The binder covered a surface of a bacterial aldehyde-activating protein made of short strands and their flanking loops, where aromatic side chains lay among polar and charged ones. A 64-residue helical minibinder met this surface mainly through its second helix, with some contact from the third. All structures and outcomes described here were predicted by a model, and none was measured experimentally.

Target sequence: MTGTPTATGHCLCGAVRYRVFAPLRPASVCHCSQCRRQHGALGSYTGGIPVDSLEIDGADRLAWYQSSASARRGFCRECGSKLFWQAMDRRTLDVALGSLDPPTGIVLARHIFVADKGDYYEIADELPRFAGSSAA

Starting binder sequence: QTYAERFAKMSVAELKKELYANYGLHTGYVKMMDARGEESVNKAEYNEVREILDALKAELKKRQ

This is the structural model for those sequences.
Amino acid sequence: MTGTPTATGHCLCGAVRYRVFAPLRPASVCHCSQCRRQHGALGSYTGGIPVDSLEIDGADRLAWYQSSASARRGFCRECGSKLFWQAMDRRTLDVALGSLDPPTGIVLARHIFVADKGDYYEIADELPRFAGSSAA
Amino acid sequence: QTYAERFAKMSVAELKKELYANYGLHTGYVKMMDARGEESVNKAEYNEVREILDALKAELKKRQ
Repeated sequence: MTGTPTATGHCLCGAVRYRVFAPLRPASVCHCSQCRRQHGALGSYTGGIPVDSLEIDGADRLAWYQSSASARRGFCRECGSKLFWQAMDRRTLDVALGSLDPPTGIVLARHIFVADKGDYYEIADELPRFAGSSAA
Repeated sequence: QTYAERFAKMSVAELKKELYANYGLHTGYVKMMDARGEESVNKAEYNEVREILDALKAELKKRQ
């Protein structure tokens, strides 16, 4: 790819680094139990990035956990940073917001899977809330 | 009319708007299946979104 990337990011230790050459979309905050367990916190992603628009350095340090037949979750095997989520039937990636280098220009747009919300926090903003996905 | 026939009548801007909306819908179905199992979604509805995405991508590729 040529030109200036839209965004860059990396894991905590820097072993996995990436550049994005597609627009970043408003992000979802996911309260599902898998995101909470994987992140130790909430999962927030900007989605729909074509794999051909993403360049990754240190890909030999990138590991995947296939959480189901439908999706896998990418992380740095050296430091544990959660970086990507991917539907198995698409050639796109969702990028974890916390791995992006500021400024990102990202606006949070919604809360999804609020029915699975942890009991140790409240949602204090006025963003739309969905009990499951925003698809319905 | 078919999705292909409908999308052939749209502008590139309209097609991109539809694409992003349907990426969002597809992601929602996949996240539900990932969290709650394959049986947690209506498969006909899920497959229709996949069909729509395929048709949108095909039309946008023709416009390149």

Each mutant was made from, and compared with, the current lead, which at first was the starting design.

## K31F and R50K

The binder's Lys31, in helix 2, lay against the target's Trp85, Ile112 and Phe113, while Arg50, in helix 3, formed a salt bridge with target Asp89. Together, K31F and R50K were predicted to weaken binding. The mutant could not be placed reliably, so it remained unclear whether the rigid ring or the shorter basic side chain was responsible.

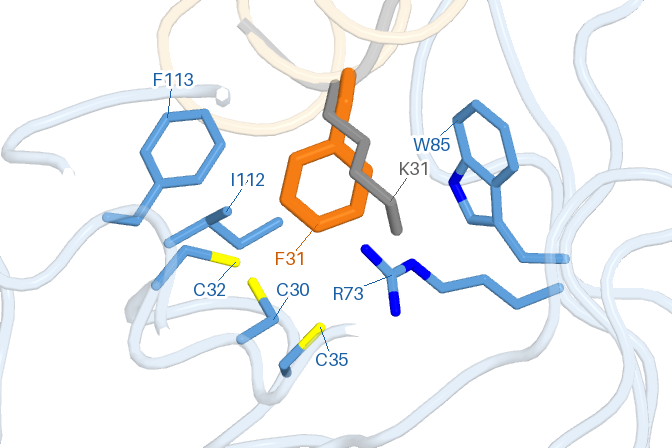
K31F near target Trp85, Ile112 and Phe113, with the old side chain in gray, the new one in orange and target residues in blue. The close-ups each come from a single predicted structure, whose polar contacts are dashed; the text follows the consensus of the predictions, so the two can differ.

## L25N and K31A

L25N replaced a helix 2 leucine that rested on target Ala135, and K31A shortened the lysine beside the target's aromatic rings. By the model, this mutant was far less likely to bind. No dependable pose emerged. Both changes removed nonpolar surface, but their effects could not be separated.

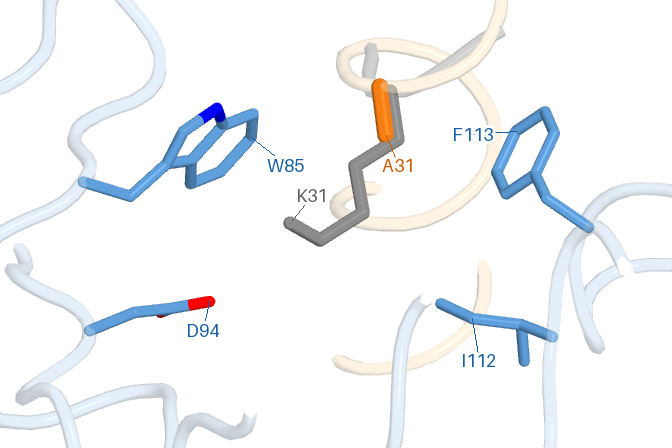
K31A laid onto the earlier pose, near target Trp85, Asp94, Ile112 and Phe113.

## Y20Q and D34E

Y20Q removed a helix 2 tyrosine that packed against and hydrogen-bonded to target Arg25. D34E lengthened an aspartate in the same helix that bonded to the target's Gln34, Ser67 and Ser68, touched Ala71 and paired with Arg73. Predicted binding weakened, and the binder's placement became uncertain. Since glutamate kept the charge, any cost at position 34 probably came from its length.

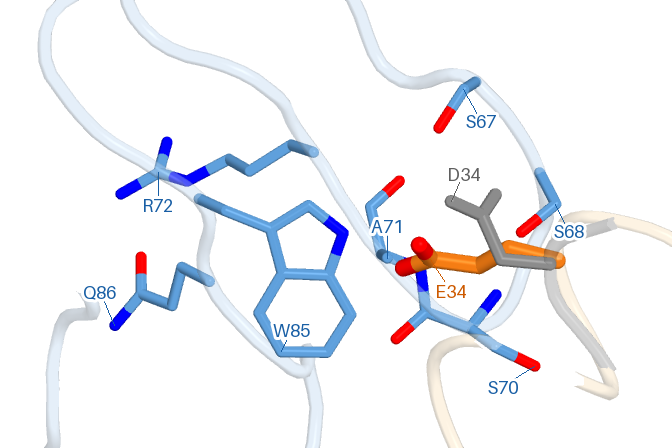
D34E laid onto the earlier pose, near target Ser67, Ser68, Ala71 and Trp85.

## D34N and E38Y

D34N neutralized that aspartate, and E38Y replaced a loop glutamate hydrogen-bonded to target Ser70. The pair was predicted to weaken binding greatly, and the model settled on no trustworthy complex. Asparagine cannot form a salt bridge with target Arg73, a plausible cause, although the bulky tyrosine may have contributed.

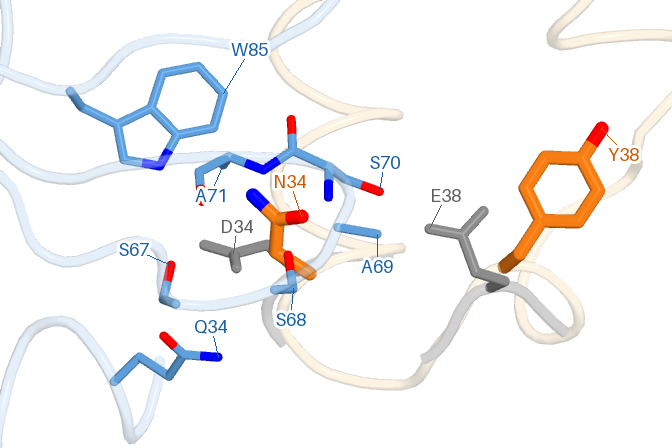
D34N and E38Y laid onto the earlier pose, near target Gln34, Ser67, Ser68 and Ser70.

## R50N and K57D

R50N and K57D replaced two basic residues of helix 3: Arg50, paired with target Asp89, and Lys57, which had no stable partner on the target. This mutant was far more likely to bind, by the model, and became the current lead. Asn50 hydrogen-bonded to target Arg91, and Asp57 formed a salt bridge with it. The helix had probably become a better electrostatic match for that arginine, though neither change was tested alone. Nearby, binder Tyr20 shifted its packing from target Arg25 to Ala22, Pro23 and Pro50.

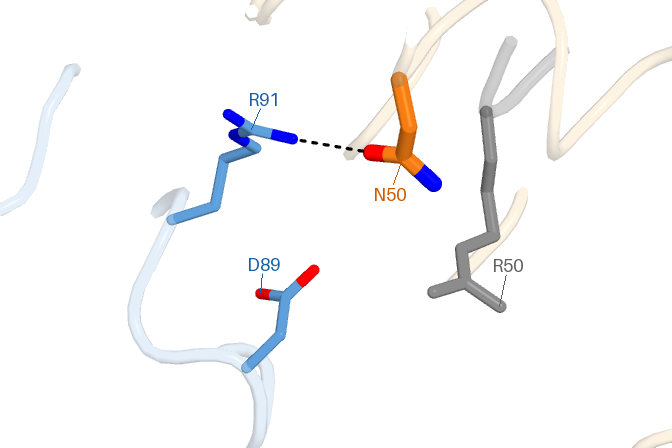
R50N with target Asp89 and Arg91.

## M32V and M33H

In helix 2 of the new lead, Met32 packed against the target's Phe113, Gly132, Ser133 and Ala136, whereas Met33 only grazed Ser70. The model predicted that M32V with M33H would weaken binding. His33 gained contact with target Ala69 and a hydrogen bond to Ser70, but Val32 scarcely reached the target. Lost packing may have mattered, as may valine's poor helix propensity.

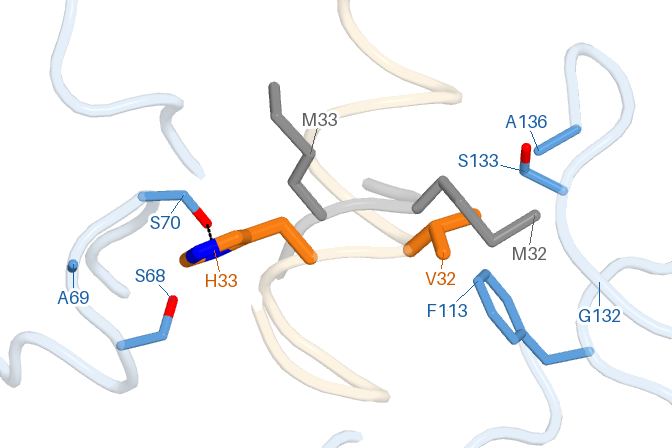
M32V and M33H near target Ala69, Ser70, Phe113 and Ser133.

## D34E and R36Q

D34E altered the aspartate in the target's serine and arginine cluster, which in this lead also bonded to target Trp85. R36Q removed a helix 2 arginine that lay on target Phe113 and paired with Asp116. The mutant was less likely to bind, according to the model. Glu34 retained the side-chain hydrogen bonds and salt bridge but lost the backbone bond to target Gln34, and Gln36 made no lasting contact. Either a poorer fit at position 34 or the missing charge at 36 could explain this.

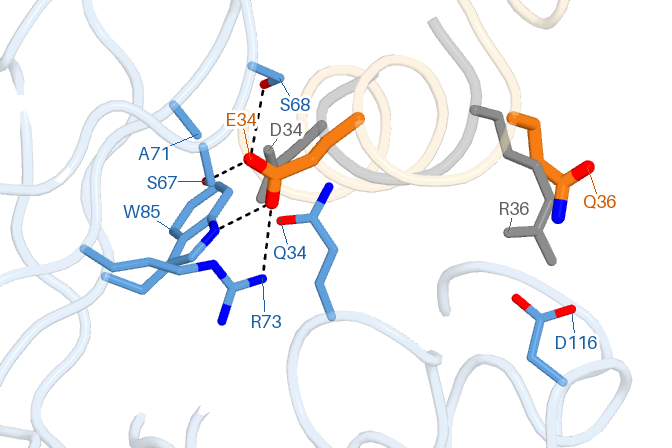
D34E and R36Q near target Ser67, Ser68, Arg73, Trp85 and Asp116.

## Y23E and T27N

Y23E replaced a helix 2 tyrosine resting on the target's Pro50, Arg91 and Thr92. One turn along, T27N replaced a threonine that touched target Gly48 and Trp85 and hydrogen-bonded to Thr92. Predicted binding was essentially unchanged, and the lead was kept. Glu23 formed salt bridges with target Arg25 and Arg90, while Asn27 bonded to Asp94. These polar contacts may have offset the lost packing.

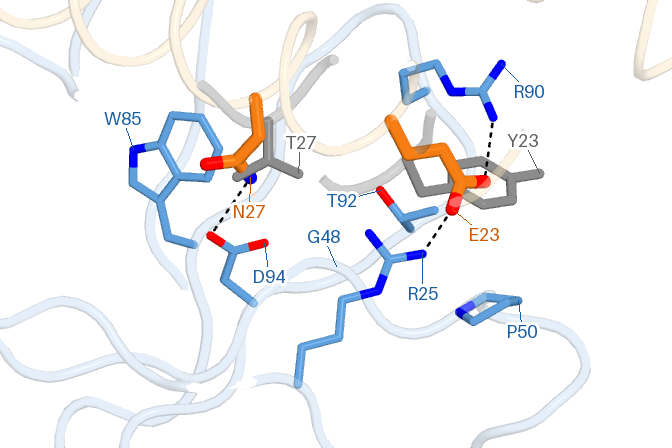
Y23E and T27N near target Arg25, Pro50, Arg90, Thr92 and Asp94.

## Y23L and M32I

Y23L exchanged the ring beside target Pro50, Arg91 and Thr92 for a smaller nonpolar group, and M32I replaced the methionine spanning target Phe113 and the C-terminal tail. The model found the mutant about as likely to bind as the lead. Leu23 touched only target Thr92, and Ile32 only Ser133. Full packing at these positions seemed dispensable, so lost contact alone was unlikely to explain the valine mutant.

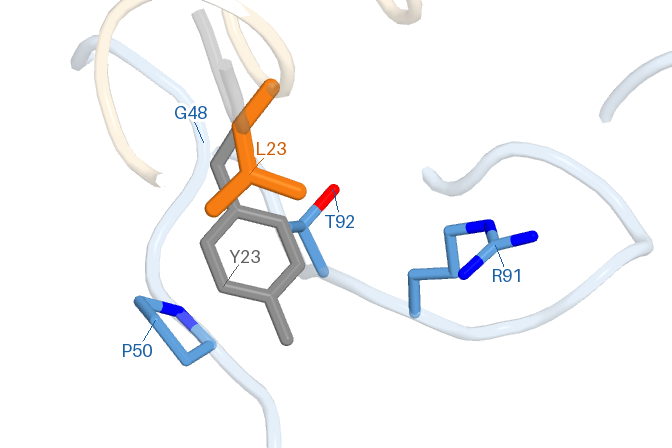
Y23L near target Gly48, Pro50, Arg91 and Thr92.

## K31A and L53A

K31A removed a lysine that, in this lead, lay on target Trp85 and Phe113 and paired with Asp94. L53A trimmed a helix 3 leucine packed against target Arg91. Neither strengthening nor weakening was predicted. Ala31 still touched both rings despite losing the salt bridge, and Ala53 just brushed the arginine. Lysine therefore appeared unnecessary here, suggesting that the earlier K31A result reflected L25N or the different background.

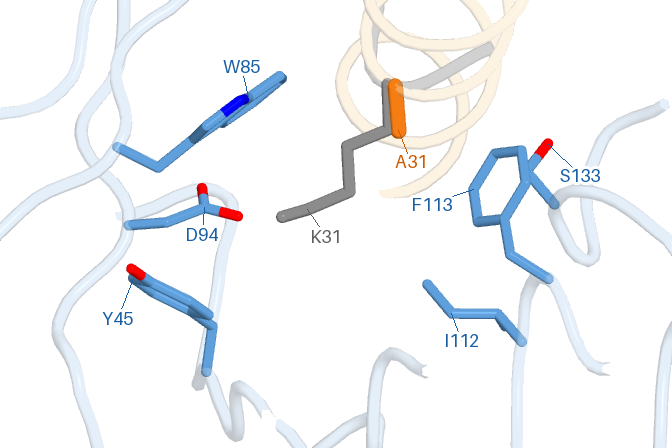
K31A near target Trp85, Asp94, Ile112 and Phe113.

## Y23L and A35L

Y23L again replaced the tyrosine near target Pro50 and Thr92, now with A35L, which enlarged a helix 2 alanine touching target Phe113. The predicted likelihood of binding stayed about level. Leu23 met the target's Gly48, Pro50 and Thr92, and Leu35 added contact with Cys32 and Gln34. Binder His26 and Thr27, however, lost their hydrogen bonds to target Thr92, perhaps cancelling any gain.

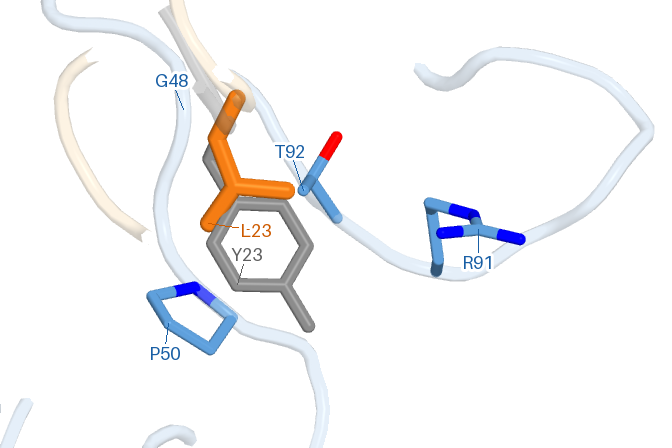
Y23L beside target Gly48, Pro50, Arg91 and Thr92.

## L25H and A35P

L25H changed a leucine now only skimming target Ala135, and A35P changed the alanine against target Phe113. A large weakening of binding was predicted. His25 remained marginal and Pro35 still touched the phenylalanine, so their contacts explained little. Proline lacks the amide hydrogen used in helical bonding and may have distorted helix 2, although losing the leucine could also have hurt.

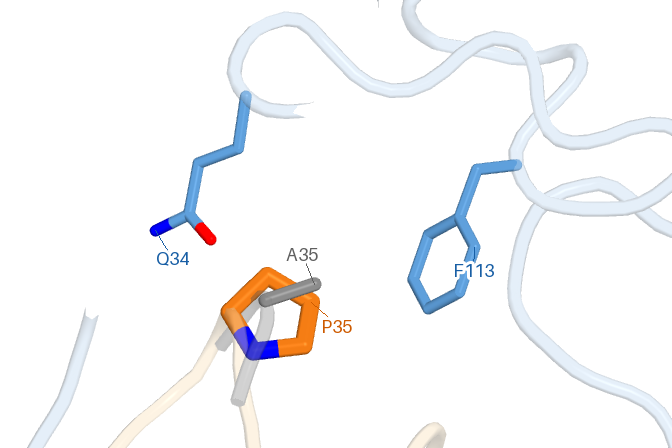
A35P near target Gln34 and Phe113.

## H26L and E38D

Binder His26, in helix 2, hydrogen-bonded to target Asp89 and Thr92 and packed on Arg91, while Glu38 lightly touched Ala69 and Ser70. H26L with E38D left predicted binding much as it was. Leu26 made only faint contact, and Asp38 bonded to target Ser70. Either the histidine contributed little or the new bond compensated for it.

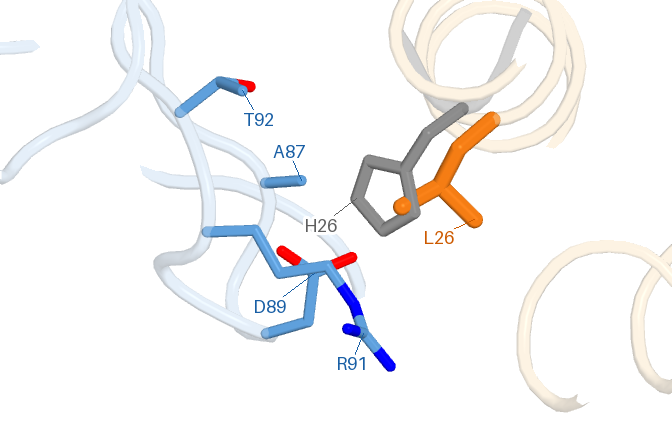
H26L near target Ala87, Asp89, Arg91 and Thr92.

## T27N and Y46F

T27N replaced the threonine contacting target Gly48, Trp85 and Thr92, and Y46F removed the hydroxyl from a helix 3 tyrosine that hardly reached target Asp89. The combination was predicted to strengthen binding and became the current lead. Asn27 again donated a hydrogen bond to target Asp94, while Phe46 had no persistent target contact. The amide probably suited this acidic site, but T27N had given no gain alongside Y23E, and Phe46 might have helped through the binder's own packing.

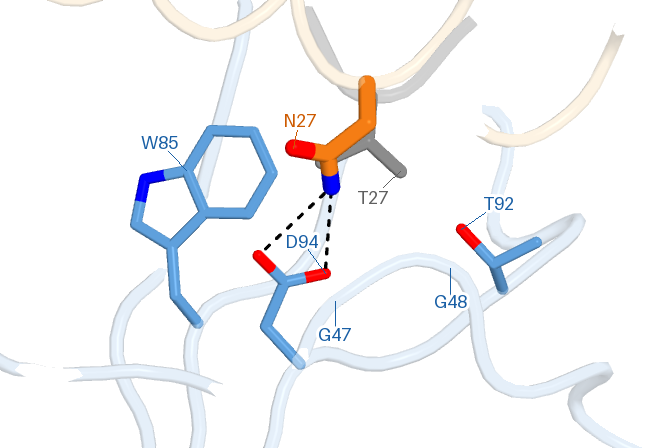
T27N near target Gly48, Trp85, Thr92 and Asp94.

## N27F and L53Q

N27F replaced the asparagine bonded to target Asp94, and L53Q the leucine against target Arg91. By the model, binding became less likely. Phe27 packed broadly on the target's Tyr45, Gly47, Gly48, Trp85 and Asp94, and Gln53 still lay on Arg91. However, the salt bridges from binder Lys31 to target Asp94 and binder Asp57 to target Arg91 disappeared, and Lys31 approached the like-charged target Arg73. Covering a carboxylate with a nonpolar ring probably cost more than the packing returned.

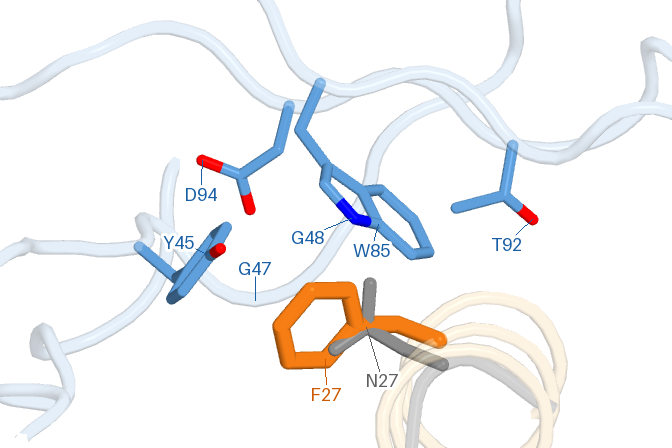
N27F near target Tyr45, Gly47, Gly48, Trp85 and Asp94.

## L25E and N50Y

L25E put a charge on the position skimming target Ala135, and N50Y replaced the asparagine bonded to target Arg91. These changes were predicted to weaken binding. Glu25 stayed peripheral, while Tyr50 bonded to target Asp89 and packed against both Asp89 and Arg91. The lost hydrogen bond to the arginine may have mattered, but the contacts did not settle the cause.

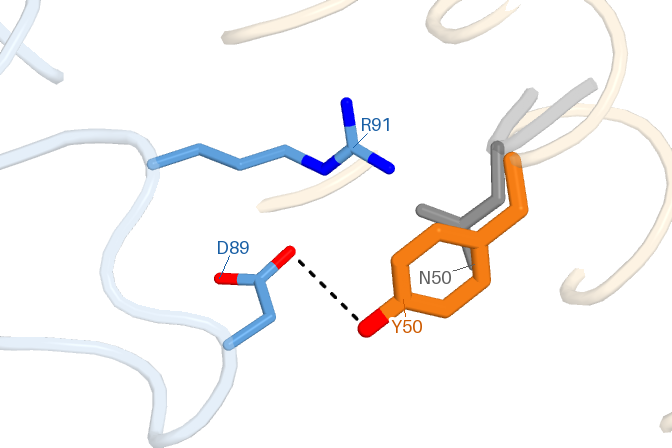
N50Y with target Asp89 and Arg91.

## G28K and D34H

G28K added a long side chain to a helix 2 glycine whose backbone bonded to target Ser133, and D34H replaced the aspartate paired with target Arg73. The model judged this mutant much less likely to bind and gave it no reliable pose. Lysine may have crowded the target's tail, and histidine could not supply the negative charge.

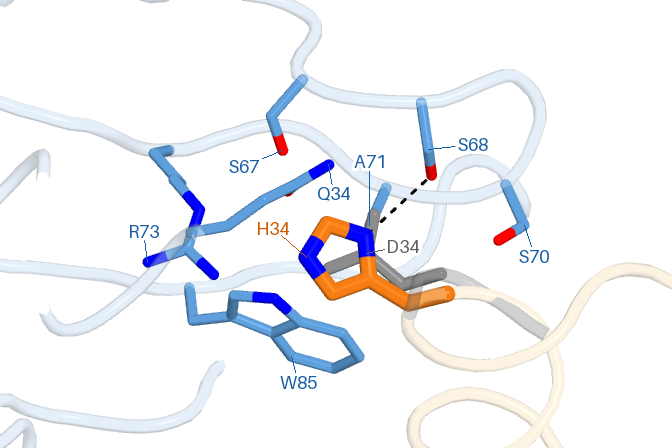
D34H near target Gln34, Ser67, Ser68, Arg73 and Trp85.

## N27H and D34H

N27H and D34H placed histidines at the binder positions facing target Asp94 and Arg73, respectively. Binding was predicted to weaken sharply. His27 preserved the hydrogen bond to Asp94. His34 bonded to target Gln34 and Ser67, but lost the bonds to Ser68 and Trp85 and the salt bridge, making it the likelier cause.

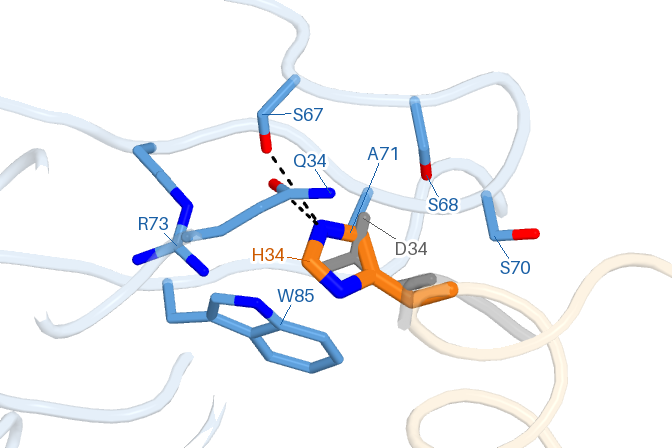
D34H among target Gln34, Ser67, Ser68, Ala71, Arg73 and Trp85.

## G24K and R36W

G24K enlarged a helix 2 glycine in slight contact with target Arg25, and R36W replaced the arginine engaging target Phe113 and Asp116. The mutant was far less likely to bind, by the model, and its position on the target was unresolved. Lysine may have been repelled by Arg25, while tryptophan could not pair with Asp116.

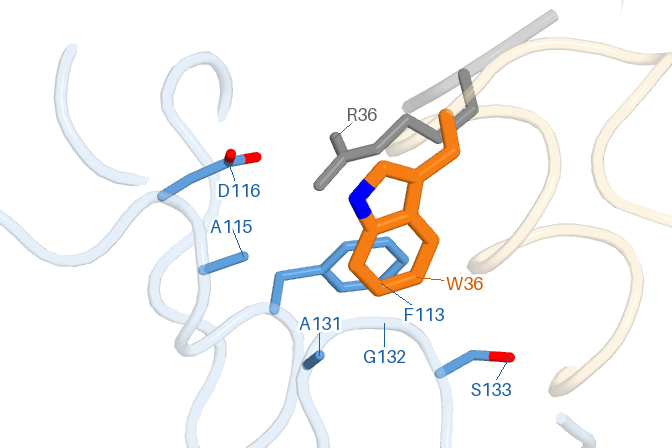
R36W laid onto the earlier pose, near target Phe113, Ala115, Asp116 and Ser133.

## The resulting design and the target's preferences

The best design overall carried R50N, K57D, T27N and Y46F. The model placed it confidently and found it far more likely to bind than the starting design.

Final binder sequence: QTYAERFAKMSVAELKKELYANYGLHNGYVKMMDARGEESVNKAEFNEVNEILDALDAELKKRQ

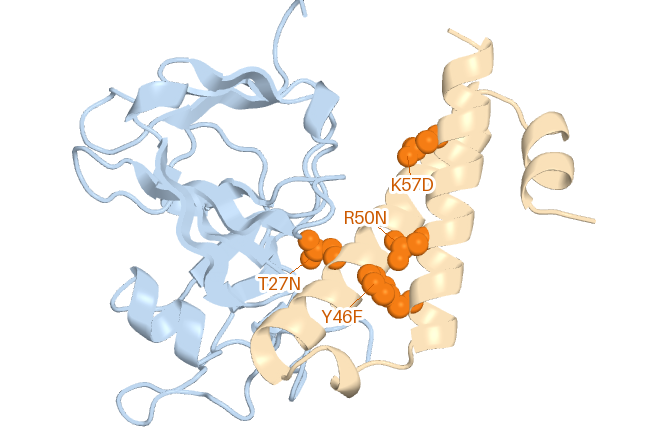
The final complex, with the target in pale blue, the binder in pale orange and side chains that differ from the start as orange spheres.

Because changes came in pairs, preferences at single positions remained inferences. The predictions most consistently favored aspartate at binder position 34, where a short carboxylate engaged the target's Ser67, Ser68, Arg73 and Trp85. They also favored arginine at 36, against target Asp116, and a small hydrogen-bond donor such as asparagine at 27, against Asp94. On helix 3, they favored a polar, acidic face, with Asn50, Asp54 and Asp57 surrounding target Arg91.

Binder Val30, Lys31, Met32 and Ala35 covered the target's Trp85 and Phe113, a patch that appeared to need nonpolar contact but not extra bulk. Positions 23, 26 and 53 tolerated substitution in some pairings. The predictions disfavored replacing Asp34 or Arg36, large rings at 27, 31 or 50, proline at 35, and lysine in place of Gly24 or Gly28. Every mutant with a polar replacement for Leu25 also fared worse, despite that residue's slight contact. Overall, the model favored an intact helix 2 and side chains matched in charge and length to the target's charged residues.